A nanobody against a PadR family regulator

The target is a PadR family transcriptional regulator from Bacillota, possibly a single domain of it: MYKLYILLLELMNMKNKTSISLNEPSFYILLALSKESMSGYELTRNILNITKGRLEVRTGTMYPTLKKLVDLNLIEQVDESSQERNKKTYQLTEEGKKALQDEVDMLKEKLEEVKLIMNET

The starting binder is a nanobody, with residues numbered sequentially along each chain: QVQLQESGGGLVQAGGSLRLSCAASGNTSSIWIMGWYRQAPGKEREFVASISWNGRTDYADSVKGRFTISRDNAKNTVYLQMNSLKPEDTAVYYCAVSSDILSDPREDYDYWGQGTQVTVSS

Folding the sequences together gives this model.
Amino acid sequence: MYKLYILLLELMNMKNKTSISLNEPSFYILLALSKESMSGYELTRNILNITKGRLEVRTGTMYPTLKKLVDLNLIEQVDESSQERNKKTYQLTEEGKKALQDEVDMLKEKLEEVKLIMNET
Amino acid sequence: QVQLQESGGGLVQAGGSLRLSCAASGNTSSIWIMGWYRQAPGKEREFVASISWNGRTDYADSVKGRFTISRDNAKNTVYLQMNSLKPEDTAVYYCAVSSDILSDPREDYDYWGQGTQVTVSS
Repeated sequence: MYKLYILLLELMNMKNKTSISLNEPSFYILLALSKESMSGYELTRNILNITKGRLEVRTGTMYPTLKKLVDLNLIEQVDESSQERNKKTYQLTEEGKKALQDEVDMLKEKLEEVKLIMNET
Repeated sequence: QVQLQESGGGLVQAGGSLRLSCAASGNTSSIWIMGWYRQAPGKEREFVASISWNGRTDYADSVKGRFTISRDNAKNTVYLQMNSLKPEDTAVYYCAVSSDILSDPREDYDYWGQGTQVTVSS
């Protein structure tokens, strides 16, 4: 059991050694933006709804996190239609979509590892 | 909505090669997984290959080492390079996509193409 667990961890580390792990606010920002572009205000509301009240990304965390994600080229700012001039919204880049997919793959792998360990006799 | 158009099917001698293409149009920003299935006459549709947005691939055992799936995200197009073709590869090949990042790449596809015939003569 323990040696198999260690071997599985080593295989997973080799597979994911170049992946960037997202912190919780960053993960949910990318997840919310996978549906549509949003402003920081809309992100705060959508993340609260997605998490059923568990995670409120307040202004003091939201905007530094948005800046970091822009600097990493995982999201980008876009302008809205002329009717809502100067409304600043964000969308995923191609790199942001890849980062989200990598994180989801890692979560699936962790769930499989839980099943493997808990289902061994 | 997503629309899929396959191309590149045809008749080929055993041992030969074909390259299938599938172009997606419509709401392509929602696409997470693209794949290929095939169905021979009188048989069930079976999984061939899949590729996720991040480039991760999966193959049916019967085609592993002979077929290669790739995608061009900018063109919203998936390709299937089929080498060392055998008569048992004869089937209609279907392109499929999933708009659900949580999909099982072997099972859960939302949109399907019309199919393209591949015939491998002995």

All structures and binding outcomes here are computed predictions, not measurements.

What does S52M do in the binder's CDR2? The predicted effect is negative. Serine only grazes the target's Q101, and with methionine the complex cannot be placed with confidence. So slight a contact does not explain the setback, and the starting design remains the running best.

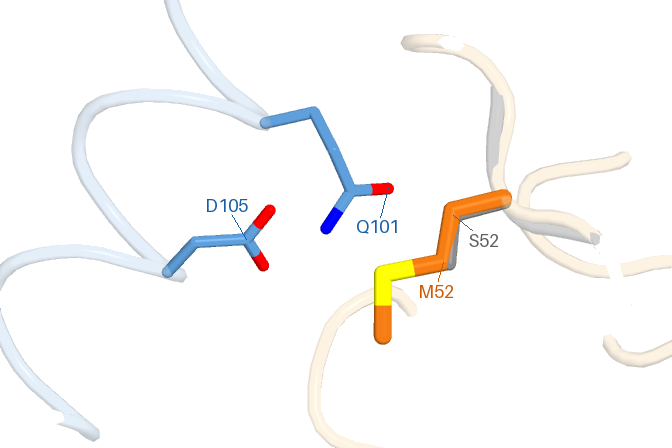
S52M beside target Q101 and D105, with the old side chain gray, the new one orange and target residues blue. Only one of the repeated predictions is pictured each time, with dashes for its possible hydrogen bonds; a bond that most other predictions lack is treated as absent in the text.

How does S103R fare in CDR3? Its predicted effect is neutral. Serine brushes the target's K108, while the longer, positively charged arginine finds no lasting partner. Little seems to be at stake in this side chain, and the mutation is left out.

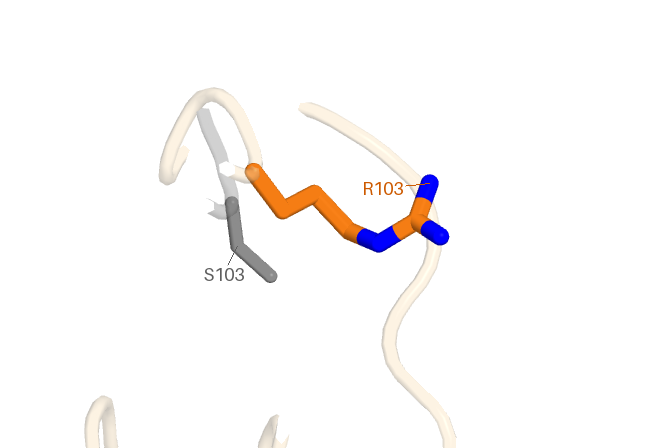
S103R, with no target residue near enough to draw.

What happens with W53F, in CDR2? The predicted effect is positive, and this mutant becomes the running best. Phenylalanine lies against the same helical target residues as tryptophan did, E94, K97 and K98, although the backbone hydrogen bond from binder I31 to target K97 disappears. Glutamate and lysine have nonpolar stems on which a ring can rest. The smaller ring may fit them more comfortably, but the contacts alone do not show why it is preferred.

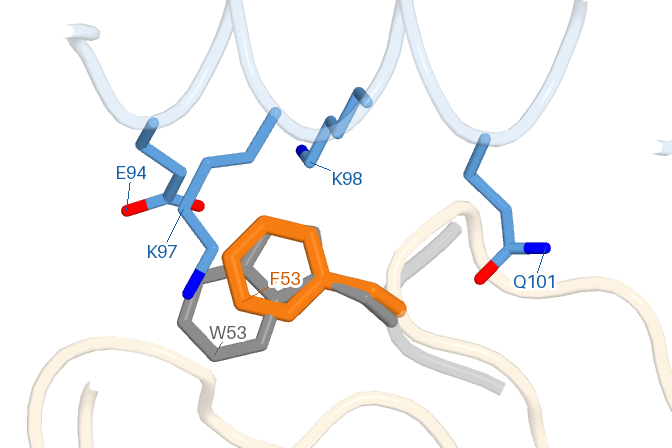
W53F with target E94, K97, K98 and Q101.

And S52Y, on this new background? The prediction is neutral, so serine stays. By now the binder's S52 rests against the target's Q101, and tyrosine does the same without reaching a new partner. Elsewhere, a salt bridge between binder R56 and target E109 is lost, at no evident net cost.

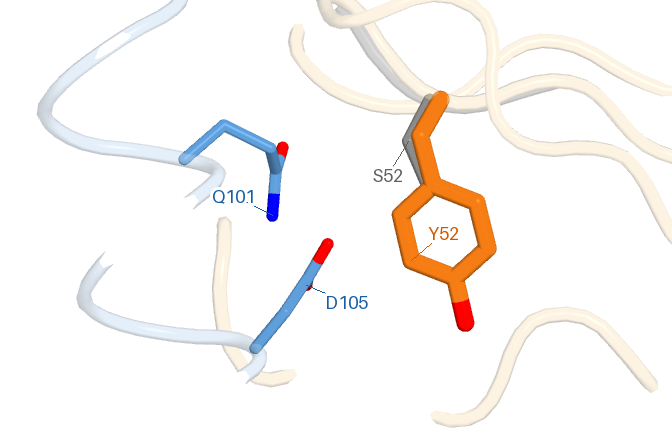
S52Y near target Q101 and D105.

What comes of W32L in CDR1? The predicted effect is strongly negative, and the mutation is dropped. Tryptophan lies across the target's K97, L100 and Q101, whereas the leucine mutant has no reliable docked position. Leucine is also hydrophobic, which suggests that this patch needs the breadth or flatness of the tryptophan ring as well.

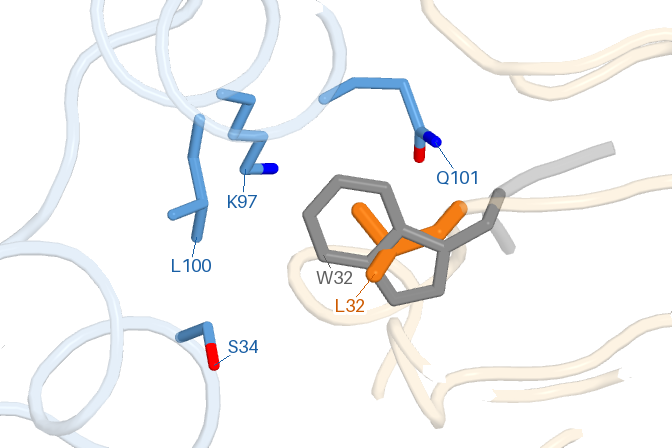
W32L with target S34, K97, L100 and Q101.

How about N54M, in CDR2? This has a large negative predicted effect and is not kept. Asparagine sits against the target's K98 and Q101 and hydrogen bonds to D102 and D105. Methionine cannot donate hydrogen bonds to these aspartates, a plausible reason why no dependable complex emerges.

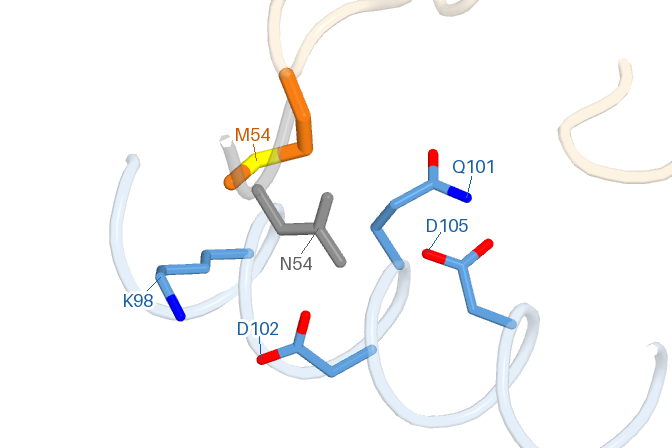
N54M among target K98, Q101, D102 and D105.

What does S29Y bring to CDR1? Its predicted effect is positive, and it joins W53F in the running best. Serine offered only a backbone hydrogen bond to the target's K97. Tyrosine keeps that, settles against the target's strand residues Q91 and L92, and hydrogen bonds to the target backbone at L33 and L92. The gain probably comes from a ring that covers new surface and carries a hydroxyl far enough to reach the main chain. Meanwhile, binder I31 recovers its backbone bond to target K97, and binder S103 loses one to target K108.

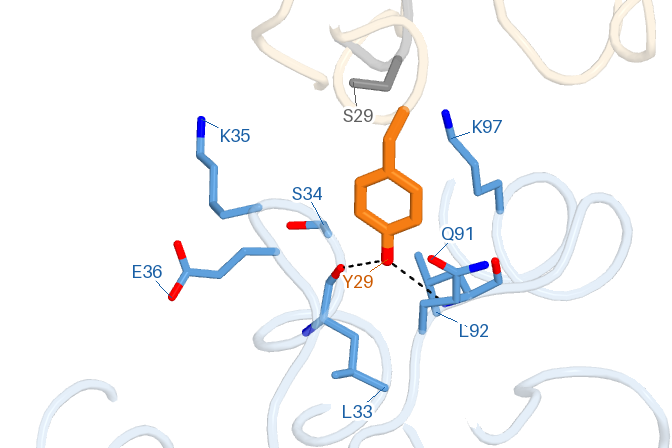
S29Y with target L33, Q91, L92, K97 and their neighbors.

What about F53Y, which adds a hydroxyl to the CDR2 ring? The predicted effect is neutral. Tyrosine covers the target's E94, K97 and K98 just as phenylalanine does, with no hydrogen bond seen for the hydroxyl. Binder Y29 gains packing against target K97, while binder I31 loses its backbone bond there. The ring appears to be what matters, and F53 stays.

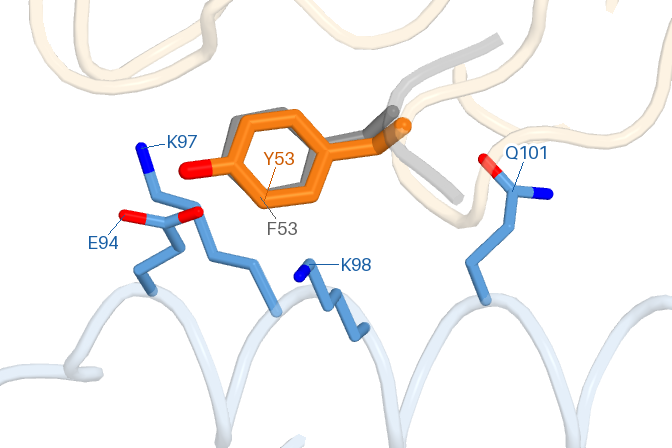
F53Y alongside target E94, K97, K98 and Q101.

How does S52M behave with Y29 and F53 in place? This time the predicted effect is neutral, and serine is again retained. Methionine turns a glancing contact with the target's Q101 into proper packing, to no benefit. The same mutation hurt the starting design, so its effect depends on the background, perhaps because the improved interface tolerates more.

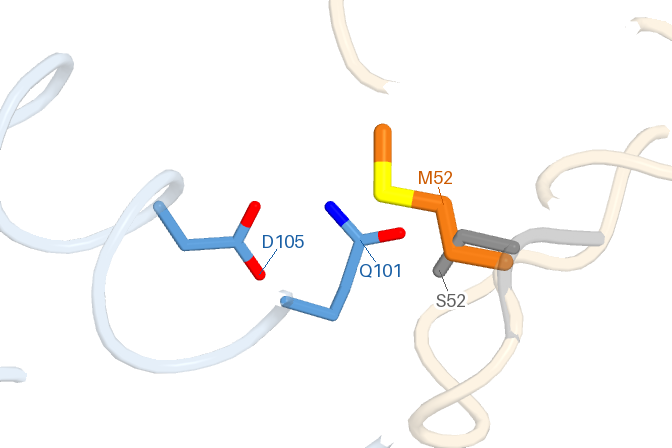
S52M in the updated binder, near target Q101 and D105.

What is the result of W32T? The predicted effect is sharply negative, so tryptophan remains. In the running best it touches the target's S34, L92, K97 and L100, and with threonine the binder has no convincing placement. A small polar side chain could hardly span that surface. Together with the leucine mutant, this points to W32 as an anchor.

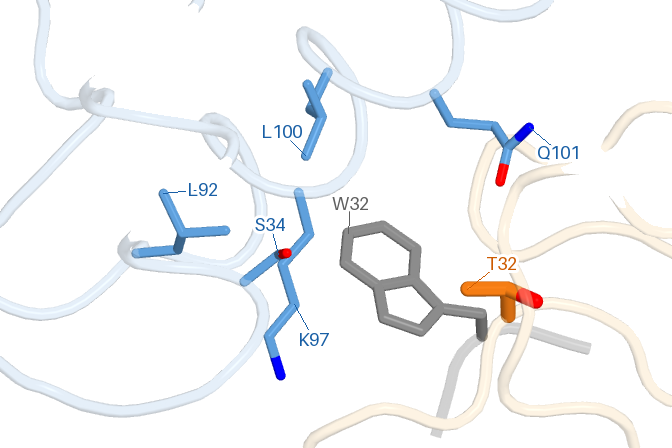
W32T with target S34, L92, K97, L100 and Q101.

Where does N54L lead? Its predicted effect is negative, and it is discarded. Asparagine packs against the target's Q101 and hydrogen bonds to D102 and D105. Leucine, similar in shape but nonpolar, lies against K98, Q101 and D102 without those bonds. As with methionine, the likely lesson is that a greasy side chain cannot replace a hydrogen bond donor beside these acids.

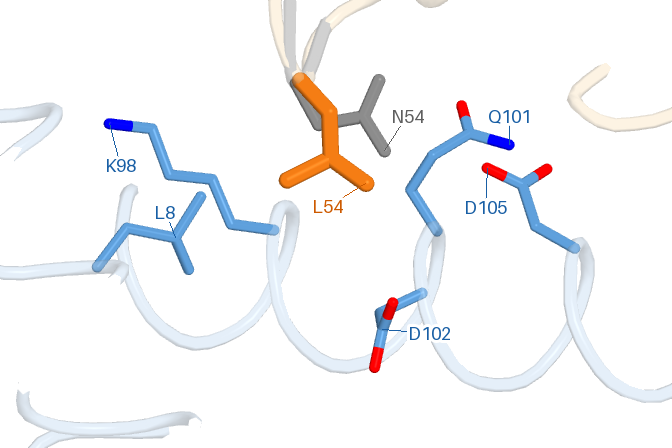
N54L near target K98, Q101, D102 and D105, with the old binder laid onto the new pose.

What does L102I do in the binder's CDR3? It is neutral in the prediction and is not adopted. Both isomers only skim the target's V104 and K108, so moving the branch point probably changes little at the interface. A backbone hydrogen bond appears between binder S99 and target K35 without improving the outcome.

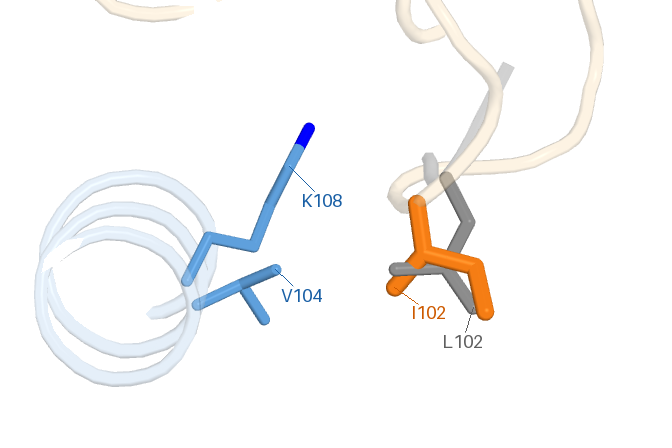
L102I next to target V104 and K108.

How does S30Q turn out in CDR1? The predicted effect is again neutral, leaving the running best unchanged. Serine has no consistent contact with the target, while the longer glutamine hydrogen bonds to the backbone of the target's K35. Such a bond may barely repay the cost of fixing a flexible side chain and displacing water.

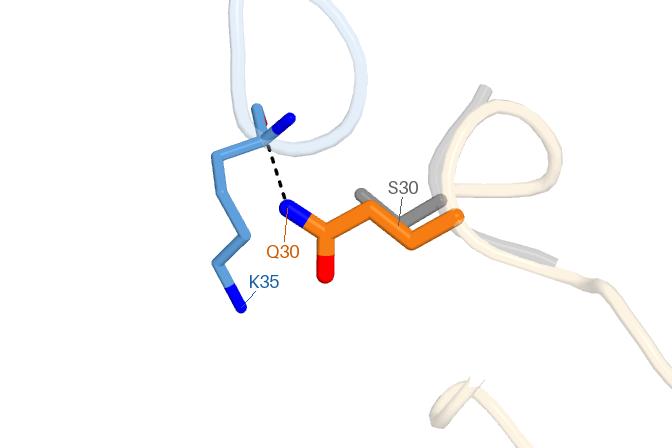
S30Q with target K35.

And its neighbor, I31K? Here the predicted effect is strongly negative, so isoleucine is kept. The backbone hydrogen bond from this position to the target's K97 vanishes, and lysine makes no stable contact in its place. Binder Y29 also loses its hydrogen bonds to target L33, L92 and K97, and a new backbone bond from binder F53 to target Q101 does not compensate. Since isoleucine meets the target through its backbone, its side chain may serve to hold CDR1 in shape.

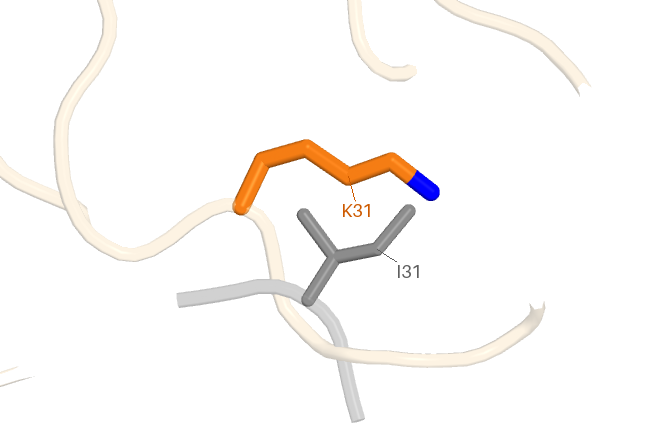
I31K, with no target residue within drawing range.

What follows from F53D? The predicted effect is large and negative, and the mutation goes no further. Phenylalanine rests on the target's E94, K97 and K98, but the aspartate mutant gives no trustworthy pose. Although an acid might seem to suit the lysines, it removes the ring and could be repelled by E94. Tryptophan, phenylalanine and tyrosine all dock here, suggesting that this spot favors an aromatic face.

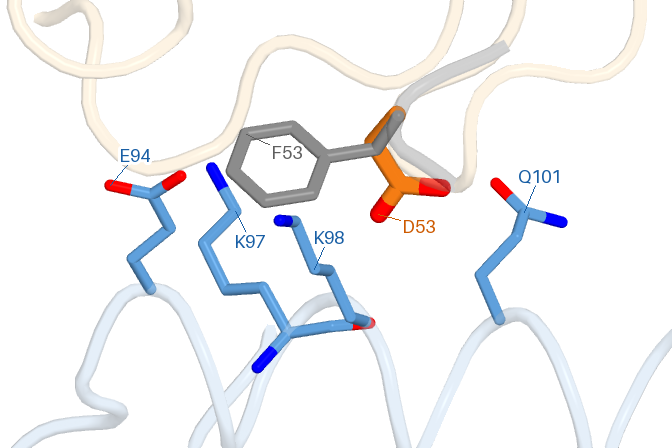
F53D with target E94, K97, K98 and Q101, the mutant laid onto the earlier design's pose.

What happens when the binder's CDR1 takes I33G? The predicted effect is positive, and glycine is carried into the running best alongside Y29 and F53. Neither isoleucine nor glycine has a persistent contact with the target, so contacts do not explain the gain. Removing the side chain might give the loop room or freedom to settle around the neighboring W32.

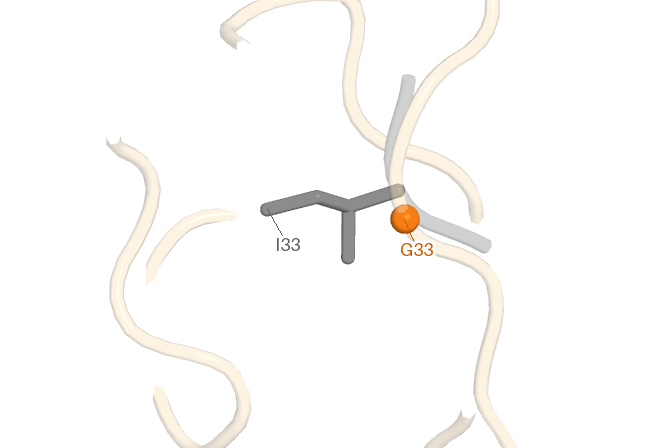
I33G, with no target residue close enough to show.

What does R56E do in CDR2? The effect is predicted to be negative, and arginine stays. It forms a salt bridge with the target's D105, which glutamate only grazes. Reversing the charge replaces an attraction with a likely repulsion, and that probably accounts for the loss.

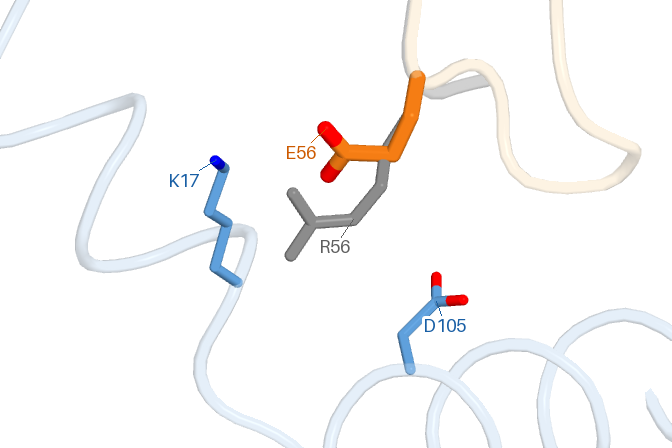
R56E with target K17 and D105.

Which design is best overall? It is S29Y + I33G + W53F, which has a confidently modelled interface and a strongly positive predicted effect relative to the start.

Its sequence is: QVQLQESGGGLVQAGGSLRLSCAASGNTYSIWGMGWYRQAPGKEREFVASISFNGRTDYADSVKGRFTISRDNAKNTVYLQMNSLKPEDTAVYYCAVSSDILSDPREDYDYWGQGTQVTVSS

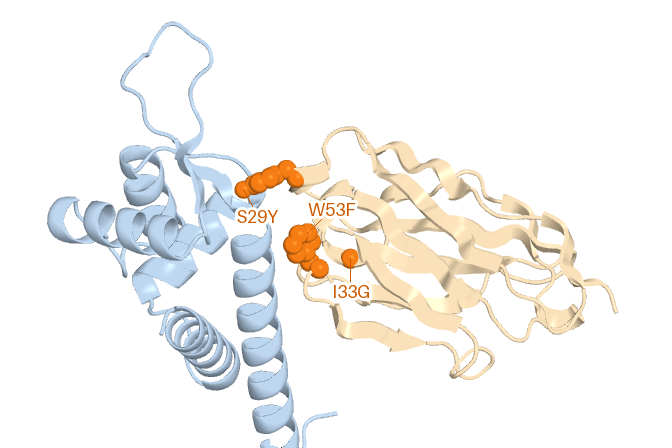
The whole final complex, with the target pale blue, the binder pale orange and the side chains that differ from the start as orange spheres.

What does this target want from a binder? The predictions favor aromatic side chains along the target helix that runs from E94 to K108. That means tryptophan at binder position 32, over target K97 and L100, and phenylalanine or tyrosine at 53, over target E94, K97 and K98. Tyrosine at 29 extends the interface to target Q91 and L92 and the backbone of target L33. The target's acidic D102 and D105 are best met by a hydrogen bond donor, binder N54, with the positive charge of binder R56 at D105. The favored CDR1 also has isoleucine at 31 and glycine at 33, possibly for loop shape. Binder I101 packs against target L100, Q101 and V104, and framework N73 against target E94, though neither was varied.

The predictions argue against shrinking the binder's W32, making 54 hydrophobic, putting an acid at 53 or 56, or placing lysine at 31. The mutations tried at binder positions 30, 52, 102 and 103 bring no predicted gain, even when they add a contact.